Designing an antibody Fv against SpaK

The target is the surface presentation of antigens protein SpaK from Pandoraea: MNTSQDNHLVTRFREAMQGLLVDIGLSRPEVVDAFPAYELASDDGIKLTLSVDSEGVVTVQSHALALPDKCSTSILVSLLRQNRVGPSYPPIVTAIENTDEPGVVVCTQERLENLTKDHFLTLFQRLSDEARLIRQTLDSPLS

The starting Fv, numbered sequentially along each chain: VH: QVQLLESGAELARPGASVKLSCKASGYTSIIYMIQWVRQRPGQGLEWIGAILPNSGLTRYSQKFKGKATLTADTSSSTASMQLSSLASEDSAVYYCARGLLIMEYWGQGTSVTVSS VL: DIQMTQSPSSLSASLGGKVTITCKANQDIRNMLAWYQHKPGKGPRLLIYYAYRLQSGISSRFSGSGSGRDYSFSISNLEPEDAATYYCLQFLNFVSTFGGGTKLEIK

Modelled complex:
């Protein structure tokens, strides 16, 4: 790991994110600054997390719900059908976290230099909509 | 439940200004826009503009630049649209709607009548 | 502003039939397109978003498709309450544009 390179990227990410959040009016208190990540939380339980990797790629992610103990095949098929490649860019991926307590997440990636305020607001809307759809899918009886 | 309550009907003279308001309640998102749409009699829907209340960021249809001015007051959860230099073609029903990109929730509509 | 050309401007159809309405954008709008129903005296009603996704609570008789610049909206098994004016709306880049509308009459 190149510590000097990582510190430079993290500084650029923080400066870009702080500028972006000020521009959309969310510098405080609606934003959780958990450096080197940012979290936006709503009262309805949708959380959006942004983080950057060593290549300058920003991951934008929403944790929709924990995977239920028993998950029917029809529910899993529904999640896969929502996880389609369409013409909207960047594509949104629905995945199960690779952890001890897996949850269903929706995520996308974008390069830091492409993450303008309009692009971010578009991604926020798209990810929030996908997360909401997943909650509806998981809450459906016998589905 | 998101509810949008618009101000009442307006009667105005040509050249005057009016200010329409839209109060949002029951919303749960920290990022949202209030958008404005009109329909003139016998015409289709026209998108006017949108405002992000927390920052005051606005976007306008090119047609309504200089005609419409959008503002918001987050302490009262109220968005407003001022229409200036009113003419007879501004007589219409004006809607506010809530949604960041997609207008999901709509107000009841406010009638503006411009007559001499 | 992105221009939307909606056709036809009006149409009549029989109960139980199917209609299709189209919208064409003057540039790629990347499926950032919604379809609305509007009846006199009421606010518009969202039916379809992201070109194909059915809004919660909307009948599956409504459907949308398309990509790029070309989009279609269909109503199958027409019912009397489907008489309304229908609009597409592009919402790319936060400056939205409605199509000209299609008035549907049920005969």
């Amino acid at each position: 790991m190149n510590t000097s390179q990582d510190n430079h990227l993290v500084t650029r990410f923080r400066e870009a994110m702080q500028g972006l959040l000020v521009d959309i009016g969310l510098s405080r208190p609606e934003v959780v600054d958990a450096f080197p990540a940012y979290e936006l939380a709503s009262d309805d339980g949708i959380k959006l997390t942004l983080s950057v990797d060593s290549e300058g790629v920003v991951t934008v992610q929403s944790h929709a719900l924990a995977l239920p103990d028993k998950c029917s095949t029809s529910i899993l098929v529904s999640l896969l059908r929502q996880n389609r490649v369409g013409p909207s860019y960047p594509p949104i991926v629905t995945a199960i976290e690779n952890t001890d307590e897996p949850g269903v997440v929706v995520c996308t990636q974008e390069r830091l230099e492409n993450l303008t305020k309009d692009h971010f607001l578009t991604l926020f809307q798209r990810l929030s909509d996908e997360a909401r759809l997943i909650r509806q899918t998981l809450d459906s009886p016998l589905s | 439940q998101v509810q949008l309550l618009e101000s009442g009907a307006e009667l105005a003279r040509p050249g005057a200004s009016v200010k329409l308001s839209c109060k949002a309640s029951g919303y749960t998102s920290i990022i949202y826009m209030i958008q404005w749409v009109r329909q003139r009699p016998g015409q289709g829907l026209e998108w006017i503009g949108a405002i992000l209340p927390n920052s005051g960021l606005t976007r306008y249809s090119q047609k309504f630049k200089g005609k419409a001015t959008l503002t918001a007051d987050t302490s009262s959860s109220t968005a407003s649209m001022q229409l200036s230099s009113l003419a007879s073609e501004d007589s219409a029903v004006y809607y506010c709607a809530r949604g960041l990109l997609i207008m999901e929730y709509w107000g009841q509509g406010t009638s503006v009548t411009v007559s001499s | 502003d992105i221009q939307m050309t909606q056709s036809p401007s009006s149409l009549s159809a029989s109960l139980g039939g199917k209609v299709t309405i189209t919208c064409k954008a003057n540039q790629d709008i990347r499926n950032m397109l919604a379809w609305y129903q509007h009846k006199p005296g009421k606010g518009p009603r969202l039916l379809i978003y992201y070109a194909y996704r059915l809004q919660s609570g909307i009948s599956s008789r409504f459907s949308g498709s398309g990509s790029g610049r070309d989009y279609s909206f269909s109503i199958s098994n027409l019912e009397p309450e489907d008489a309304a004016t229908y609009y597409c709306l592009q919402f790319l880049n936060f400056v939205s544009t409605f199509g000209g509308g299609t008035k549907l009459e049920i005969k």

All structures here are computer models, and every effect on binding is predicted from them rather than measured.

Q: Is light Y50M predicted to bind better or worse than the starting design?

A: Far worse. Light Y50, in CDR-L2, packs against target R126 and D129 and hydrogen-bonds to D129. With methionine, the model finds no reliable way to dock the Fv. Losing both the flat ring and its hydroxyl probably removes an anchor.

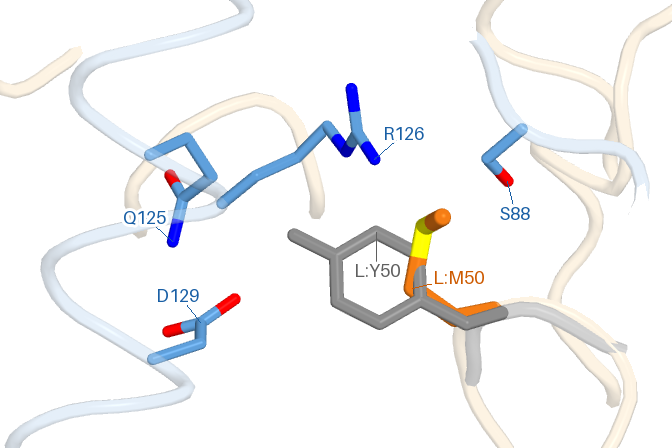
Light Y50M laid onto the earlier design's pose near target S88, Q125, R126 and D129, with the old side chain gray, the new one orange and target residues blue. Dashes in these pictures mark polar contacts in a single prediction; the description keeps to bonds found in a majority of the models.

Q: What is heavy S55T expected to do to binding?

A: It weakens predicted binding sharply. Heavy S55, in CDR-H2, rests against target I24, while the threonine variant has no dependable placement. Branching so near the backbone may crowd this loop.

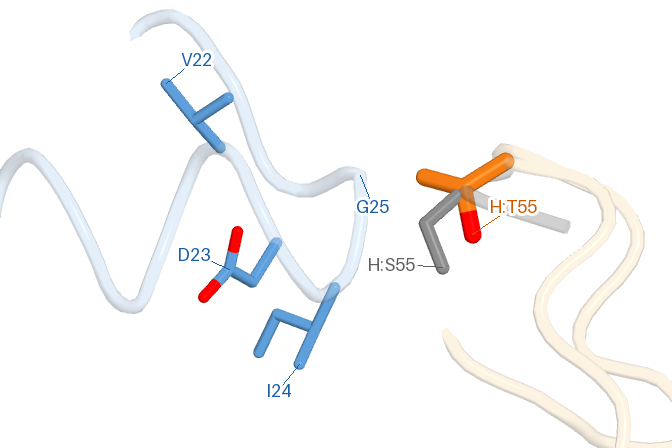
Heavy S55T beside target V22, D23, I24 and G25.

Q: Would light R30F give a stronger or weaker predicted binder?

A: Stronger. The CDR-L1 arginine only grazes target P87 and S88, whereas the phenylalanine hydrogen-bonds to S88 through its own backbone. The ring cannot form that bond itself, so it may help by seating the loop differently. This design becomes the running best.

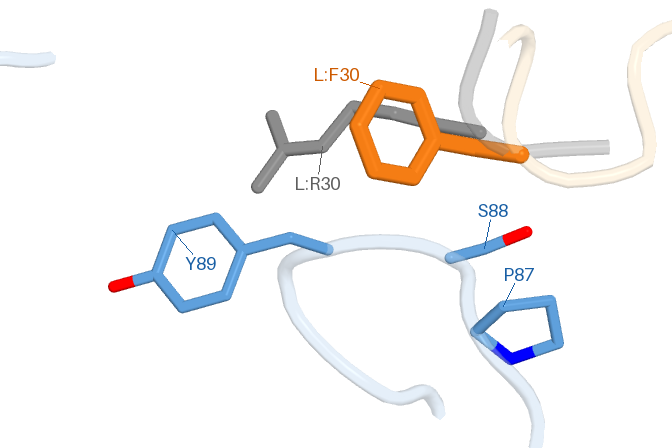
Light R30F beside target P87, S88 and Y89.

Q: Does heavy L52G + N54Y hurt or help modelled binding?

A: It hurts badly. Heavy L52 lies against target I24 and heavy N54 against target G25, but the variant's position on the target is uncertain. Glycine removes a hydrophobic side chain and tyrosine adds bulk against the target's backbone, so either could be responsible.

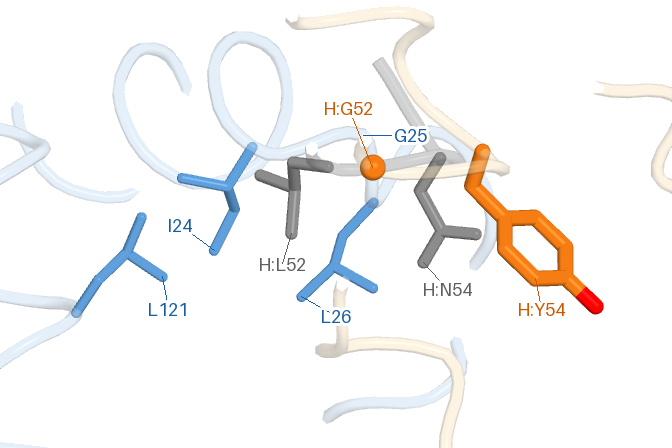
Heavy L52G + N54Y near target I24, G25, L26 and L121.

Q: Is heavy L100Q predicted to be a favourable change?

A: No, it is very unfavourable. Heavy L100, in CDR-H3, packs against target L121 and Q125, and no convincing complex emerges with glutamine. A polar amide is probably a poor partner for the nonpolar surface around L121.

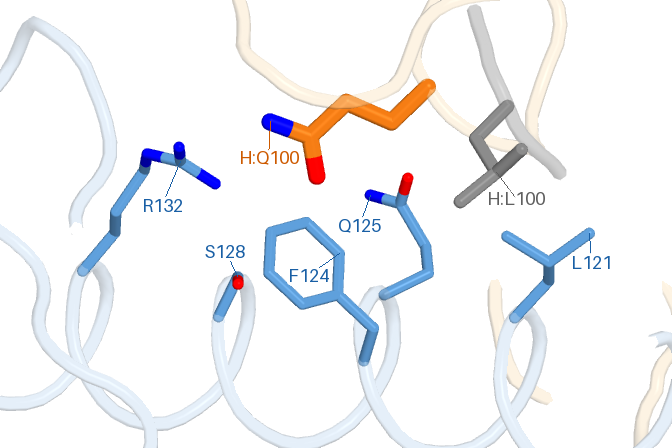
Heavy L100Q near target L121, F124, Q125, S128 and R132.

Q: Is heavy P53L predicted to bind better or worse than the running best?

A: Better. Neither residue at this CDR-H2 position touches the target consistently, so contacts do not explain the gain. Removing proline's backbone constraint may let neighbouring residues settle more comfortably. The substitution is carried forward.

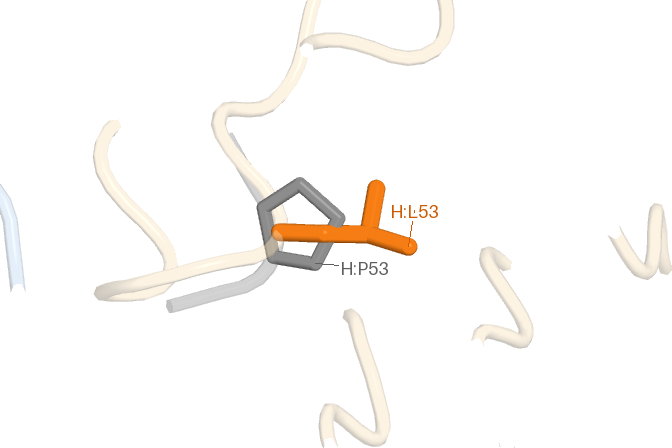
Heavy P53L, with no target residue close enough to be drawn.

Q: What does heavy I31P do to predicted binding?

A: It weakens it greatly. Heavy I31, in CDR-H1, nestles against the target's hydrophobic L26, L121 and F124. Proline merely brushes L26, and neighbouring heavy I30 also loses target F124. The compact ring seems unable to fill this patch and may distort the loop.

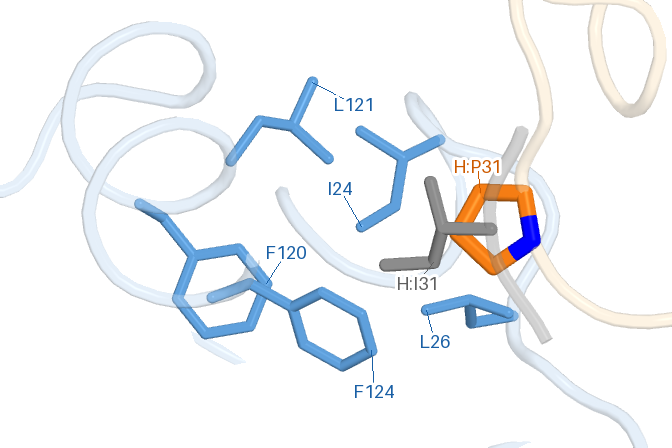
Heavy I31P near target I24, L26, F120, L121 and F124.

Q: With heavy L52F, is the modelled binder stronger or weaker?

A: Weaker. Leucine contacts target I24, but phenylalanine meets target L121 instead. Heavy R59 also ends up near target K117, bringing positive charges together. Being hydrophobic is apparently not enough here, and the larger ring may shift the loop.

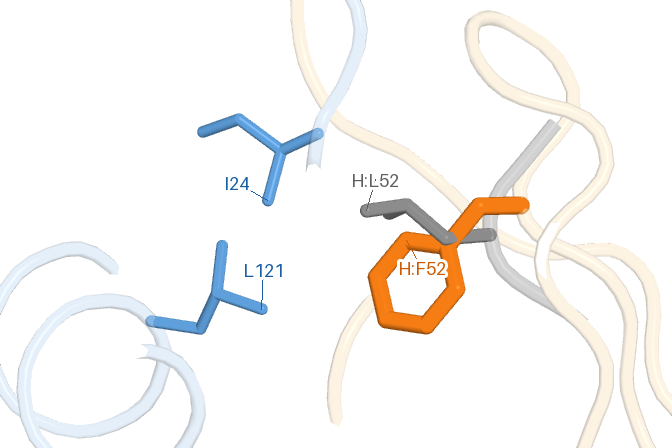
Heavy L52F beside target I24 and L121.

Q: Is heavy L57W + light N31G expected to hurt or help binding?

A: It helps in the model. Heavy L57, in CDR-H2, packs against target K117, and the broader tryptophan keeps that contact while reaching target L121. In CDR-L1, light N31 rests on target P87, whereas glycine only skims P87 and S88. Light R53 also gains a hydrogen bond to the backbone of target Q82. Extra hydrophobic cover is a plausible benefit, but neither substitution is tested alone. Both enter the running best.

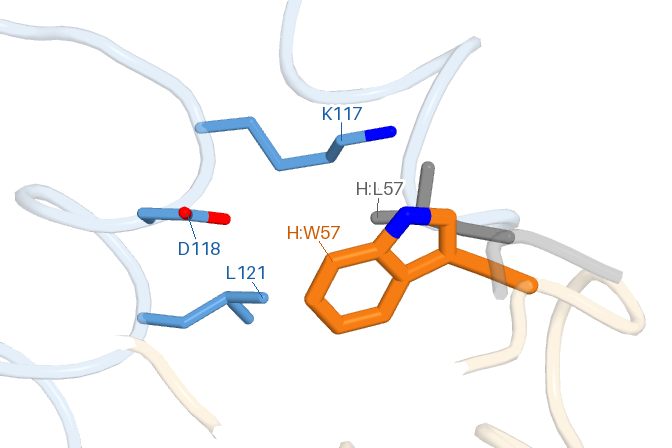
Heavy L57W beside target K117, D118 and L121.

Q: Do the predictions favour light Y49N + Y50F?

A: No, they strongly disfavour it. Light Y49, in the framework, has no lasting target contact, and asparagine there just grazes target D129. Light F50 keeps target R126 but loses the packing and hydrogen bond with D129, which now has the similarly negative heavy E104 nearby. Light M32 gains target T122, but heavy I30 loses target F124 and heavy W57 loses target L121. Changes across both chains suggest that the whole Fv shifts.

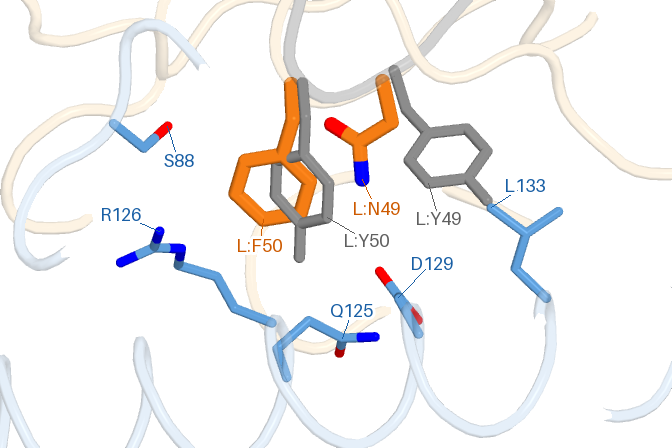
Light Y49N + Y50F near target S88, Q125, R126, D129 and L133.

Q: Should light Y50L bind better or worse than the running best, by prediction?

A: Worse. Leucine gives up the tyrosine's hold on target D129 and makes only glancing contact with target P87, S88 and R126. Light M32 picks up target T122, while light R53 slips off target L133. A nonpolar side chain seems ill suited to this charged site.

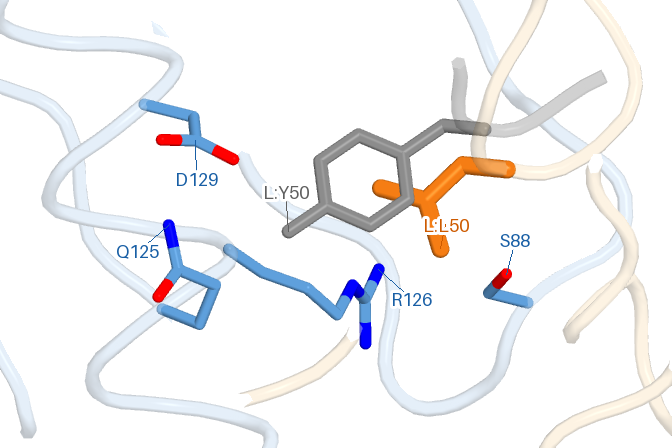
Light Y50L near target S88, Q125, R126 and D129.

Q: What is the computed effect of light Y50F on its own?

A: It weakens predicted binding. The ring packs against target Q125 and R126 but, lacking a hydroxyl, cannot hydrogen-bond to target D129. Heavy I102 gains target Q125, and light R53 loses its bond to the target Q82 backbone. Since only the hydroxyl is removed, this is the clearest evidence for its value. The drop is smaller than with light Y49N + Y50F, suggesting that Y49N adds harm in that pairing.

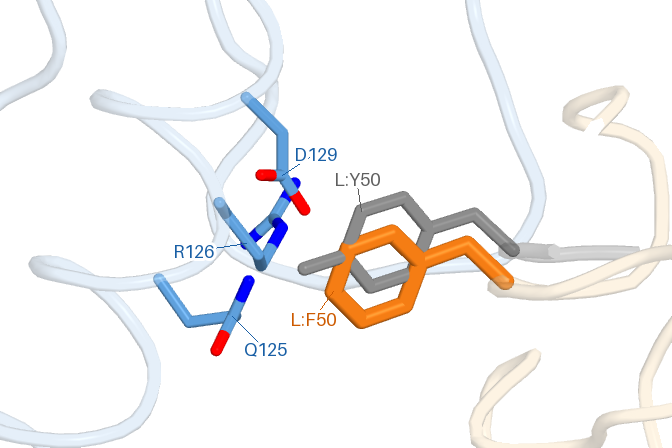
Light Y50F beside target Q125, R126 and D129.

Q: Would heavy I30P make the predicted binder stronger or weaker?

A: Neither; it is comparable. Heavy I30, in CDR-H1, lies across target L26, E30, L40, A41, S42 and F124. Proline loses L26 and L40 but keeps the rest, which appears sufficient. The running best retains isoleucine.

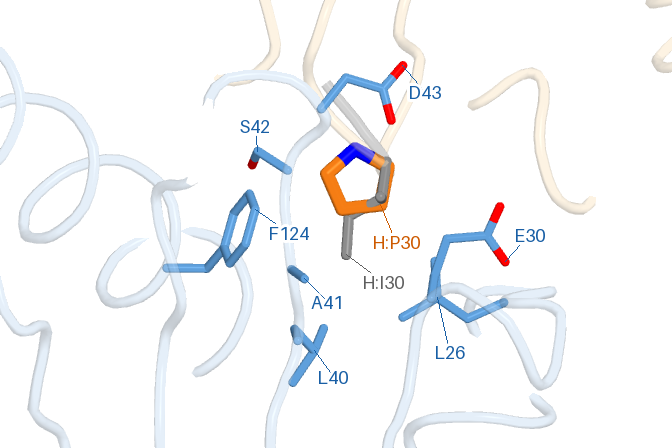
Heavy I30P near target L26, E30, L40, A41, S42 and F124.

Q: Does heavy I30M + S55Y hurt or help in the model?

A: It hurts predicted binding. Methionine keeps only target L26 from the isoleucine's broad footprint. Heavy S55 by now hydrogen-bonds to the backbone of target D23 as well as touching I24, and tyrosine trades that bond for packing along target V22, D23 and I24. Heavy I31 gains target I24, while heavy N54 loses target G25. Either substitution could account for the decline.

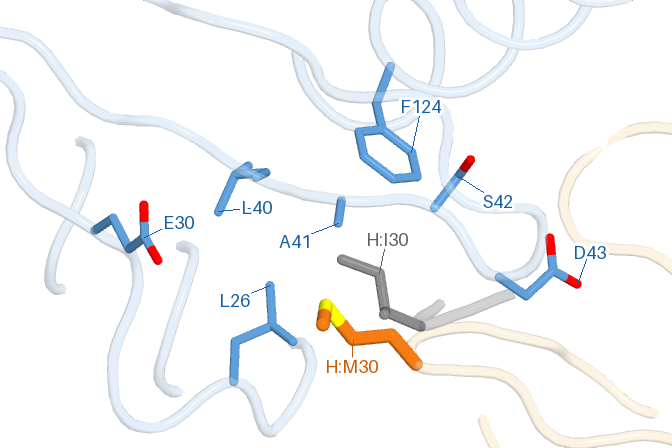
Heavy I30M near target L26, E30, L40, A41, S42 and F124.

Q: Is heavy I30V + light Y50I a favourable change for computed binding?

A: No, it is highly unfavourable. Valine retains only target L26 and E30. Light I50 leaves target R126 and D129 and lightly touches P87, S88 and E130, while light Y49 now leans on D129. The loss fits the other replacements of light Y50, though valine's share cannot be separated out.

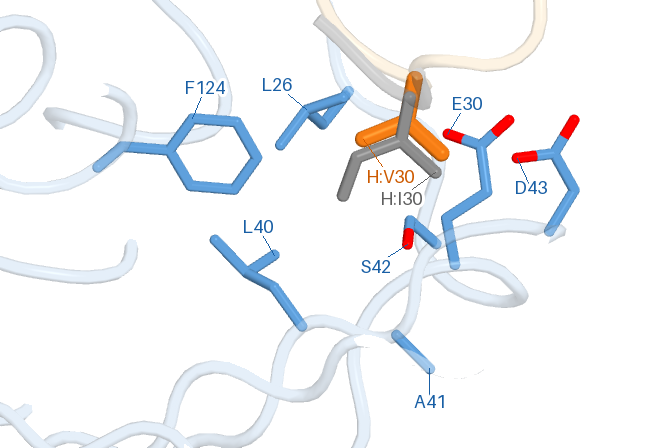
Heavy I30V near target L26, E30, L40, A41, S42 and F124.

The best design overall carries heavy P53L + L57W and light R30F + N31G. It is predicted to bind far better than the start, with a confidently modelled interface: VH: QVQLLESGAELARPGASVKLSCKASGYTSIIYMIQWVRQRPGQGLEWIGAILLNSGWTRYSQKFKGKATLTADTSSSTASMQLSSLASEDSAVYYCARGLLIMEYWGQGTSVTVSS VL: DIQMTQSPSSLSASLGGKVTITCKANQDIFGMLAWYQHKPGKGPRLLIYYAYRLQSGISSRFSGSGSGRDYSFSISNLEPEDAATYYCLQFLNFVSTFGGGTKLEIK

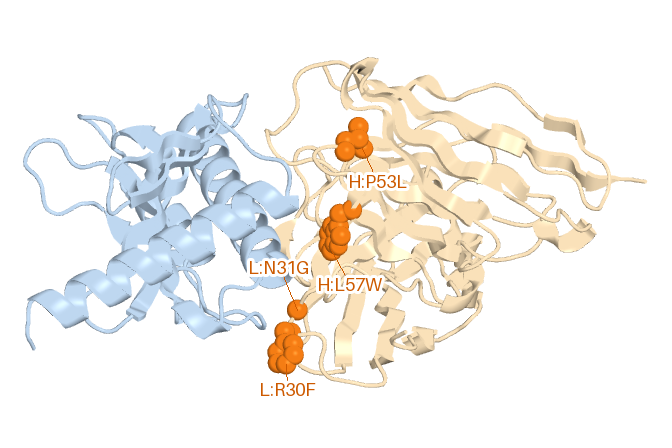
The final complex, with the target pale blue, the binder pale orange and side chains that differ from the start shown as orange spheres.

The predictions favour hydrophobic cover over target L26, L121 and F124, supplied by heavy I31 and L100, with tryptophan at heavy 57 spanning target K117 and L121. Heavy 30 takes isoleucine or proline about equally well. Along target D23 to G25, they favour leucine at heavy 52 and a small serine at heavy 55, with leucine over proline at heavy 53, away from the target.

On the light chain, they favour tyrosine at 50, its ring against target R126 and its hydroxyl bonded to D129, and phenylalanine over arginine at 30, beside target S88. Salt bridges from heavy R59 to target D118 and light R53 to target E130 also support the modelled interface, as does packing by heavy L101 and light F94, though these positions are untested.

The predictions argue against replacing light Y50, putting proline at heavy 31 or a polar amide at heavy 100, and enlarging heavy 52 or 55.